# Editing a nanobody against a sigma-70 family factor

The target was a sigma-70 family RNA polymerase sigma factor from Bacillaceae.

Target sequence: MKESLYRYLIKCSVAELPPEKQLFYNFVQDVEYAYEVQAETPDQYFDLLVKHHPYVQAAEHFQLPVETARNLMIEIEQEIRNAADNRMKQVYWLDYTQQVSAIEHSNKQYFFIGM

Starting nanobody, numbered sequentially along the chain: QVQLVESGGGLVQAGDSLRLSCAASGRTFSFRFMGWFRQAPGKERERVASINDDGDSTDYADSVKGRFTISRDNAKRTLYLQMNTLKPEDTAVYYCAAKEEYFPLYWGQGTQVTVSS

Backbone model:
Amino acid sequence: MKESLYRYLIKCSVAELPPEKQLFYNFVQDVEYAYEVQAETPDQYFDLLVKHHPYVQAAEHFQLPVETARNLMIEIEQEIRNAADNRMKQVYWLDYTQQVSAIEHSNKQYFFIGM
Amino acid sequence: QVQLVESGGGLVQAGDSLRLSCAASGRTFSFRFMGWFRQAPGKERERVASINDDGDSTDYADSVKGRFTISRDNAKRTLYLQMNTLKPEDTAVYYCAAKEEYFPLYWGQGTQVTVSS
């Protein structure tokens, strides 16, 4: 599996979320990124995530009950993962088709933009 | 969705060994980091051990070094904690945690470990 392609498809899936879900998701990712930069080891990163869980900070920022913020993050994750996984399956089928048609002197590259 | 399910807990005596397992179910590809955490009654949850995706980098809390061993089997998507020379201080609910890029930290439901003297 090509990890860079999966990362691209996740970004596409995030961009298709409603704007308020995009803002929430991006806020949580910014918090996690800040923890990753701050931490010197995986253990320190885990400690930050456990002690200062990003959805709790998101709840404060967006003025939501903590349980609502937690459930919203889970919902967004499921939407992103489902969309990215479905697109990845579609990419495998397109790649297989391209490999088969390469014997017949076809174009060597399909674009994968546009989902 | 990803679910983590711990097993292997129980009641044992000081000096005994236990092996905890954490199985990931659902759509999982790769976890960048996995770890074991524990929480005793009235205390904050604490990290016990952590391991990276390849298993070549591990870290342990000072209180368990030399007694506990973390490992993972990526083909089975299972995390393990071998706990040797258990002490009453090790009594806690043990939680499995996993981190996948772009997604929140996943937690298991926990498994109780009770060590009697």
């Amino acid at each position: 599996m090509k990890e860079s392609l999966y990362r691209y498809l996740i970004k596409c899936s995030v961009a298709e979320l409603p704007p308020e879900k995009q803002l929430f998701y991006n806020f949580v990712q910014d918090v996690e990124y800040a923890y990753e930069v701050q931490a010197e080891t995986p253990d320190q990163y885990f400690d930050l995530l456990v002690k200062h869980h990003p959805y709790v900070q998101a709840a404060e920022h967006f003025q939501l009950p903590v349980e609502t913020a937690r459930n919203l993050m889970i919902e967004i994750e499921q939407e992103i993962r489902n969309a990215a996984d479905n697109r990845m399956k579609q990419v495998y089928w397109l790649d297989y088709t391209q490999q088969v048609s390469a014997i017949e002197h076809s174009n060597k590259q399909y674009f994968f933009i546009g989902m | 969705q990803v679910q983590l399910v711990e097993s292997g807990g129980g009641l044992v005596q000081a000096g005994d060994s236990l092996r905890l397992s954490c199985a990931a179910s659902g759509r999982t590809f790769s976890f960048r980091f996995m770890g074991w955490f524990r929480q005793a009654p009235g205390k904050e949850r604490e990290r016990v051990a952590s391991i990276n995706d390849d298993g070549d980098s591990t870290d342990y809390a000072d209180s368990v070094k030399g007694r506990f061993t973390i490992s993972r089997d990526n083909a089975k998507r299972t995390l393990y904690l071998q706990m040797n020379t258990l002490k009453p201080e090790d009594t806690a609910v043990y939680y499995c945690a996993a981190k996948e890029e772009y997604f929140p930290l996943y937690w298991g439901q926990g498994t109780q470990v009770t060590v009697s003297s």

Every structure and binding outcome here was computed by a prediction model, not measured.

## Step 1: Glu101 to Leu

The nanobody's Glu101, in CDR3, had no stable contact with the target. Swapping it for Leu left the ranking about level, so the baseline, the best design so far, stood. Leu only grazed the target's Glu3, probably too little to matter.

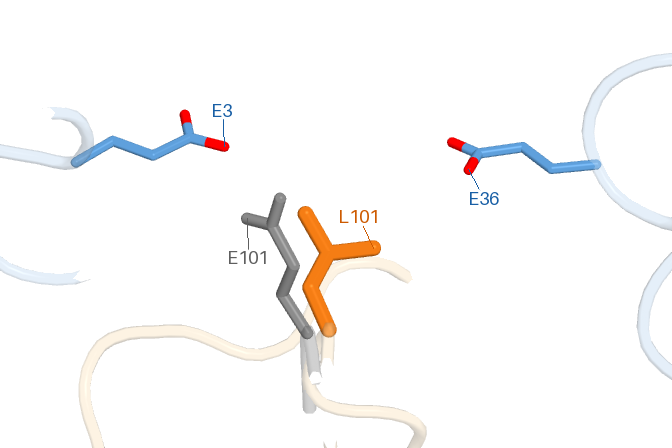
Glu101 to Leu with target Glu3 and Glu36, showing the old side chain in gray, the new in orange and target residues in blue. The close-ups each come from a single predicted structure, whose polar contacts are dashed; the discussion ignores those that don't recur across predictions.

## Step 2: Lys99 to Ile

Lys99 in CDR3 formed a salt bridge with the target's Glu32 and lay against Tyr45 and Leu49. The Ile variant ranked lower and was dropped. It touched Tyr45 and Phe46, but the bridge was gone, as was the hydrogen bond from nanobody Tyr106 to target Glu77. Hydrophobic contact apparently could not replace the charge pair.

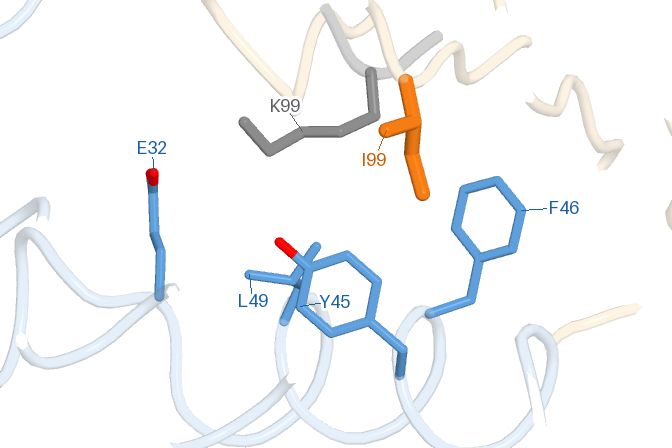
Lys99 to Ile, with target Glu32, Tyr45, Phe46 and Leu49.

## Step 3: Gly35 to Met

Gly35 in CDR1 just brushed the target's Phe46. Met made no real difference to the prediction and was not kept. It rested on the ring while the nanobody's Ser50 lost contact there, perhaps an even trade.

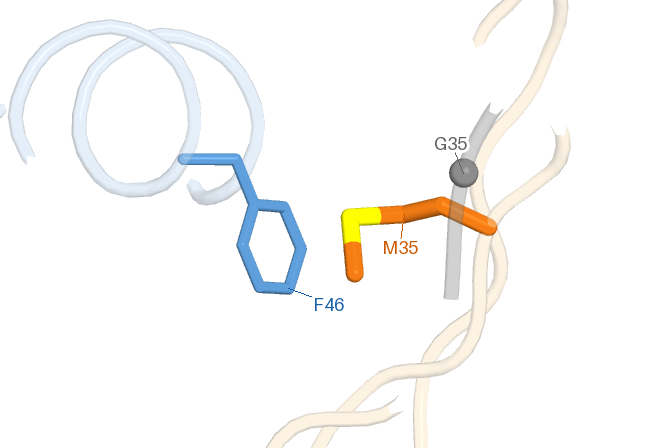
Gly35 to Met, beside target Phe46.

## Step 4: Tyr102 to Trp

CDR3's Tyr102 leaned on the target's Arg7 and Ile10, and its backbone hydrogen-bonded to Tyr25. With Trp, predicted affinity was about the same, and Tyr stayed. The larger ring lost Arg7 but retained Ile10 and the backbone bond, which may have been enough.

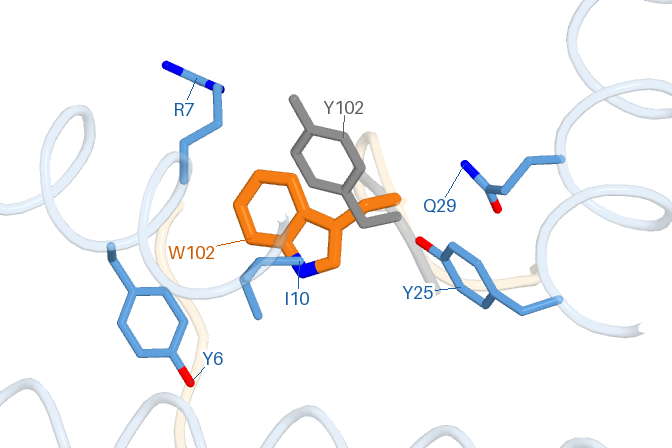
Tyr102 to Trp, with target Tyr6, Arg7, Ile10, Tyr25 and Gln29.

## Step 5: Phe103 to Leu

Phe103 in CDR3 nestled among the target's Ile10, Glu77, Ile80 and Arg81. Leu underperformed in silico and was set aside. It no longer reached Arg81, which also lost its hydrogen bond to the backbone of nanobody Arg27. Despite new contacts elsewhere, the smaller side chain seemed to fill this site less well.

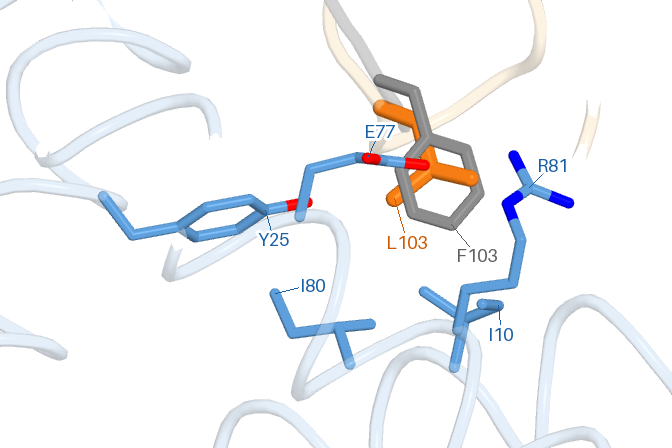
Phe103 to Leu, with target Ile10, Tyr25, Glu77, Ile80 and Arg81.

## Step 6: Ser50 to Ala

Ser50 in CDR2 hydrogen-bonded to the target's Asp43 and touched Phe46. The Ala variant ranked alongside the baseline without replacing it. Ala sat against Pro42, Asp43 and Phe46, while nanobody Ser57 also met Pro42, suggesting that packing could stand in for the hydroxyl.

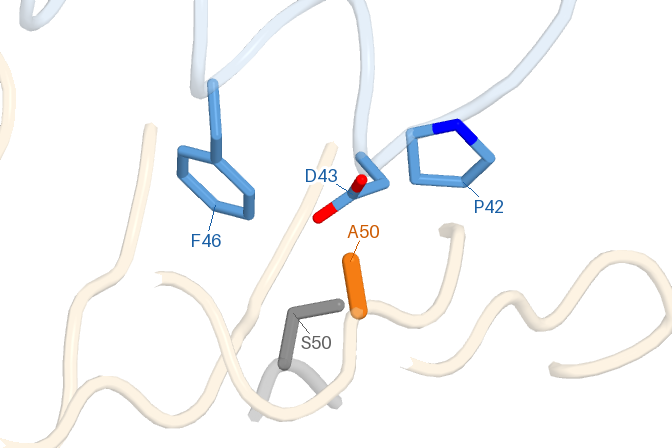
Ser50 to Ala, with target Pro42, Asp43 and Phe46.

## Step 7: Pro104 to Tyr

Pro104 in CDR3 rested on the target's Met73 and Glu77. Tyr came out roughly even and was not adopted. It kept Met73 and, having the backbone NH that proline lacks, hydrogen-bonded to Glu77. Nanobody Tyr102 gained a backbone bond to target Gln29, but Tyr106 lost its bond to Glu77, so the changes may have cancelled.

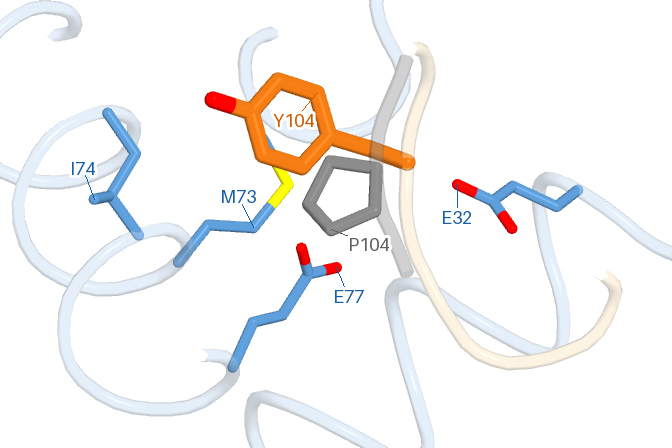
Pro104 to Tyr, with target Glu32, Met73, Ile74 and Glu77.

## Step 8: Glu101 to Val

The nanobody's Glu101, still without a steady partner, became Val. The ranking hardly moved, and the baseline held. Val found no lasting contact either, consistent with a position that contributed little.

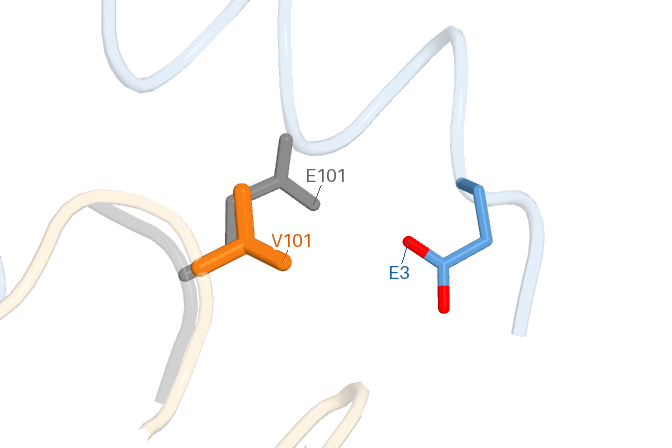
Glu101 to Val, with target Glu3.

## Step 9: Phe103 to Arg

Arg replaced the nanobody ring that sat among target Ile10, Glu77, Ile80 and Arg81. The variant ranked far worse and was discarded. No reliable binding pose emerged; plausibly, a charged group was poorly suited to lying beside isoleucines.

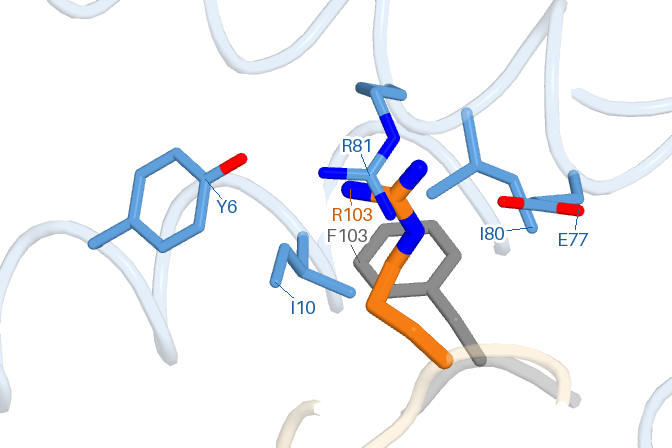
Phe103 to Arg, overlaid on the baseline pose, with target Tyr6, Ile10, Glu77, Ile80 and Arg81.

## Step 10: Phe103 to Lys

The same Phe, wedged against the target's Ile10 and Ile80, became Lys. Predicted affinity was far lower, so Phe remained. The complex could not be modelled confidently, suggesting that nearby target Glu77 was no compensation for losing the ring.

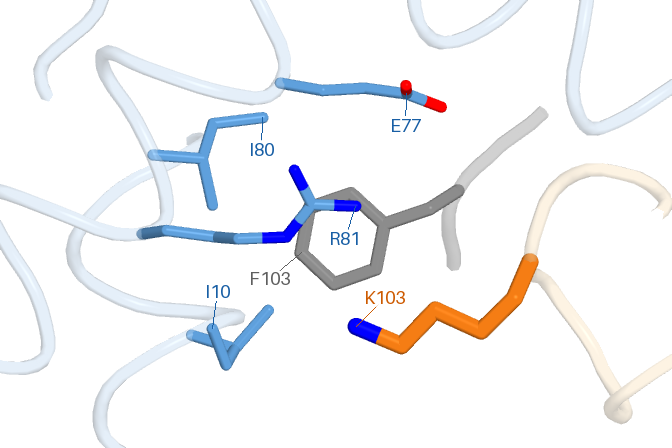
Phe103 to Lys, with target Ile10, Glu77, Ile80 and Arg81.

## Step 11: Pro104 to Arg

The nanobody's Pro104, lying on target Met73 and Glu77, became Arg. This design came out ahead in the prediction and became the baseline. Arg lay along Ile74 and Glu77, engaging the latter through both a backbone hydrogen bond and a salt bridge. Since Tyr had made that backbone bond without gain, the positive charge or altered packing was the likelier benefit.

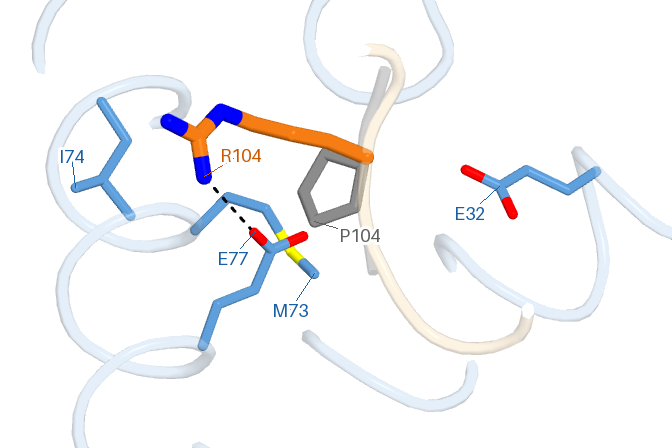
Pro104 to Arg, with target Glu32, Met73, Ile74 and Glu77.

## Step 12: Phe103 to Asn

Next door, Phe103 still contacted the target's Ile10, Glu77, Ile80 and Arg81. Asn fell far behind the new baseline and was dropped. Its pose was uncertain, but a small polar amide presumably could not supply the ring's nonpolar surface.

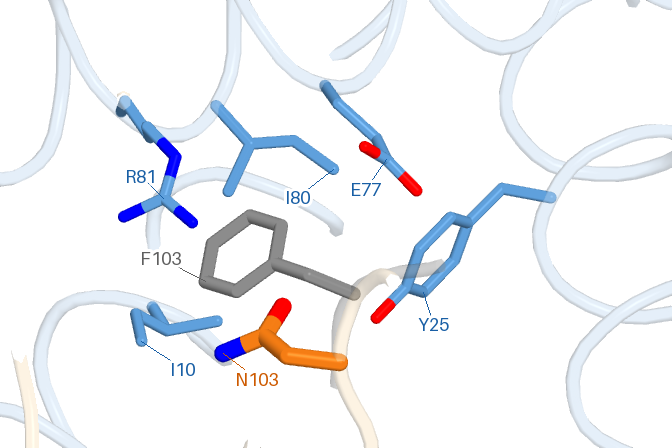
Phe103 to Asn, overlaid on the baseline pose, with target Ile10, Tyr25, Glu77, Ile80 and Arg81.

## Step 13: Phe29 to Arg

In this baseline, CDR1's Phe29 touched the target's Glu3, Tyr6 and Arg7. The Arg variant ranked higher and was carried forward with Arg104. Arg29 lay against Met1 and Tyr6. Nanobody Arg27 left target Asp85's surface but gained packing on Arg81 and a hydrogen bond to Asn82; Tyr102 reached Tyr6, and Glu101 lost a salt bridge it had formed with Arg7. The benefit may have come partly from this wider resettling.

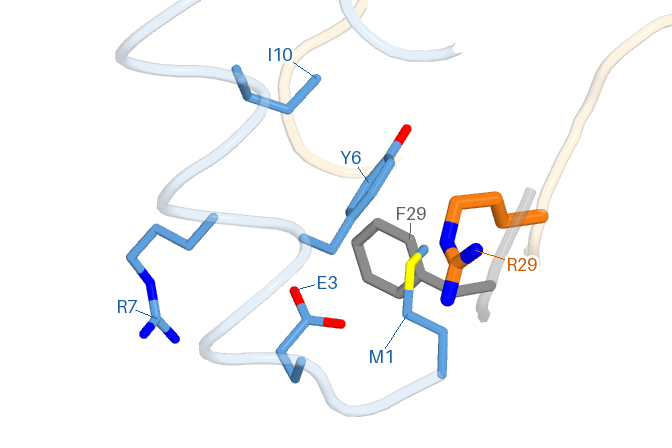
Phe29 to Arg, with target Met1, Glu3, Tyr6, Arg7 and Ile10.

## Step 14: Lys99 to Asn

The nanobody's Lys99 was still paired with target Glu32 and touching Leu49. With Asn the design ranked far lower, and Lys stayed. There was no trustworthy pose to inspect. Like Ile, Asn lacked Lys's charge and reach, and it offered less hydrophobic surface too, which could explain the steeper drop.

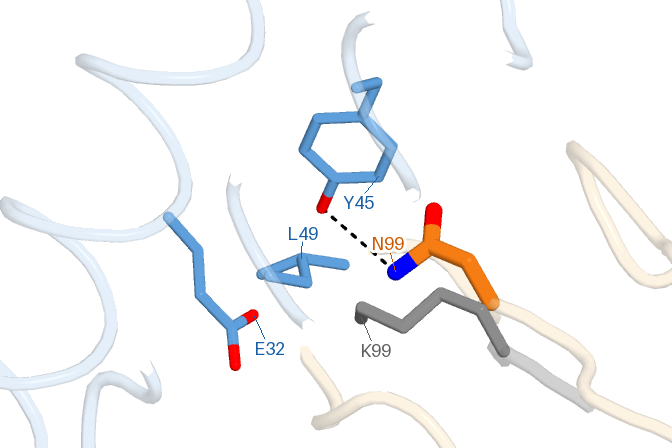
Lys99 to Asn, with target Glu32, Tyr45 and Leu49.

## Step 15: Phe103 to Glu

Glu took the place of the nanobody ring bordered by target Ile10, Glu77, Ile80 and Arg81. It underperformed by a wide margin in silico and was discarded. Again no dependable pose appeared. With both charge signs faring poorly, lost hydrophobic bulk looked like the common cause.

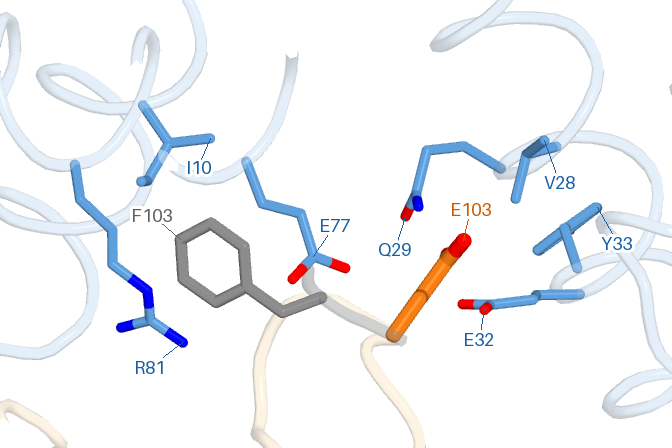
Phe103 to Glu, overlaid on the baseline pose, with target residues including Ile10, Glu32, Glu77 and Arg81.

## Step 16: Phe33 to Leu

Phe33 in CDR1 sat on the target's Pro42, Tyr45 and Phe46. Leu outperformed it in silico and joined Arg29 and Arg104 in the baseline. Its partners were unchanged, so its own contacts did not explain the gain. Nanobody Ala97 newly touched Phe46, hinting that the smaller residue allowed a closer fit.

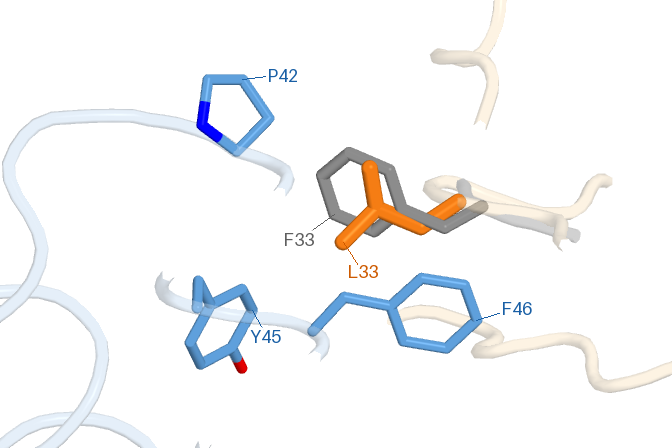
Phe33 to Leu, with target Pro42, Tyr45 and Phe46.

## Step 17: Arg32 to Lys

CDR1's Arg32 formed a salt bridge with the target's Glu36 and leaned on Tyr45. Lys ranked about equally, leaving the baseline in place. It gave up Tyr45 but preserved the bridge, probably the more important interaction.

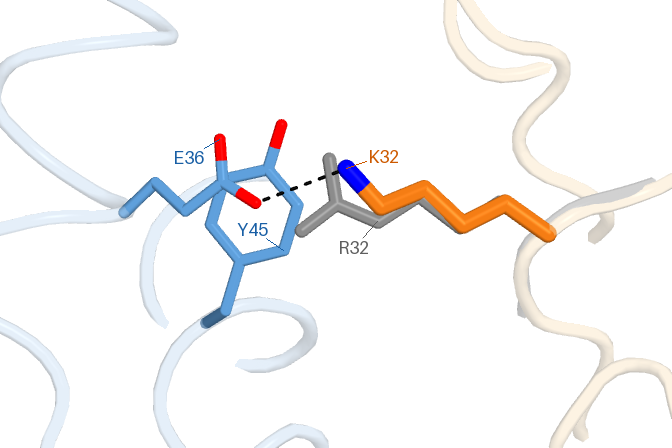
Arg32 to Lys, with target Glu36 and Tyr45.

## Step 18: Arg29 to Phe

By now the nanobody's Arg29 lay on target Met1 and Tyr6, hydrogen-bonded to Met1's backbone and formed a salt bridge with Glu3. Restoring Phe lowered predicted affinity, so Arg was retained. Phe touched Glu3 and Tyr6 without those polar bonds, and the gains at nanobody Arg27 and Tyr102 were undone. Arg likely helped both directly and through its neighbors.

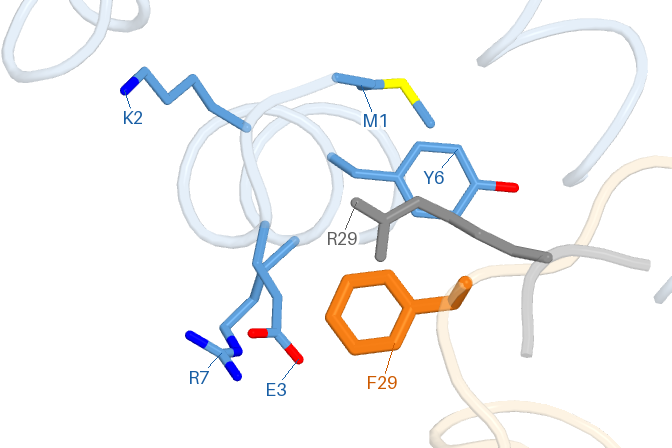
Arg29 to Phe, with target Met1, Lys2, Glu3, Tyr6 and Arg7.

## The resulting design

The best design combined Pro104 to Arg, Phe29 to Arg and Phe33 to Leu. It ranked far above the start, with a confidently predicted interface.

Final sequence: QVQLVESGGGLVQAGDSLRLSCAASGRTRSFRLMGWFRQAPGKERERVASINDDGDSTDYADSVKGRFTISRDNAKRTLYLQMNTLKPEDTAVYYCAAKEEYFRLYWGQGTQVTVSS

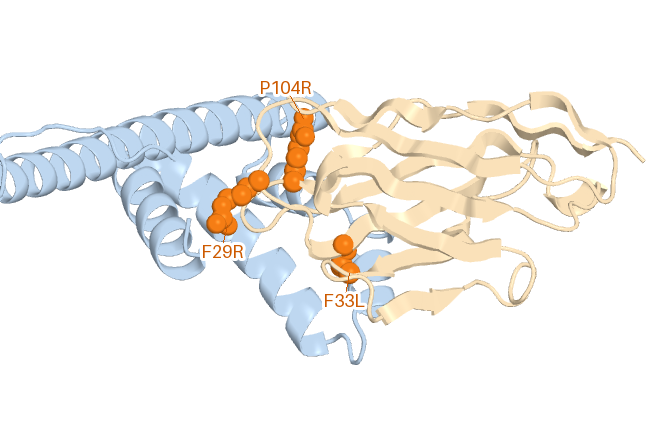
The whole final complex, with the target pale blue, the nanobody pale orange and side chains that differ from the start as orange spheres.

## What the target wants

The predictions favored a large hydrophobic ring at nanobody position 103, against the target's helical Ile10, Glu77, Ile80 and Arg81. At a second patch, around target Pro42, Tyr45, Phe46, Leu49 and Val50, they preferred Leu to Phe at position 33. The nanobody's Phe37, Leu105 and Trp107 also covered this patch, though they were never varied.

Around these patches, the predictions favored positive side chains facing target acids: Lys99 at Glu32, Arg29 near Glu3, and Arg or Lys at 32 opposite Glu36. Arg also suited position 104, beside Ile74 and Glu77, although its salt bridge was absent from the final model. Positions 35, 50, 101 and 102 tolerated the edits tried without benefiting.

The changes to avoid, by these predictions, were charged or polar residues at 103, even though Leu there cost less, along with uncharged replacements for Lys99 and a return to Phe at 29.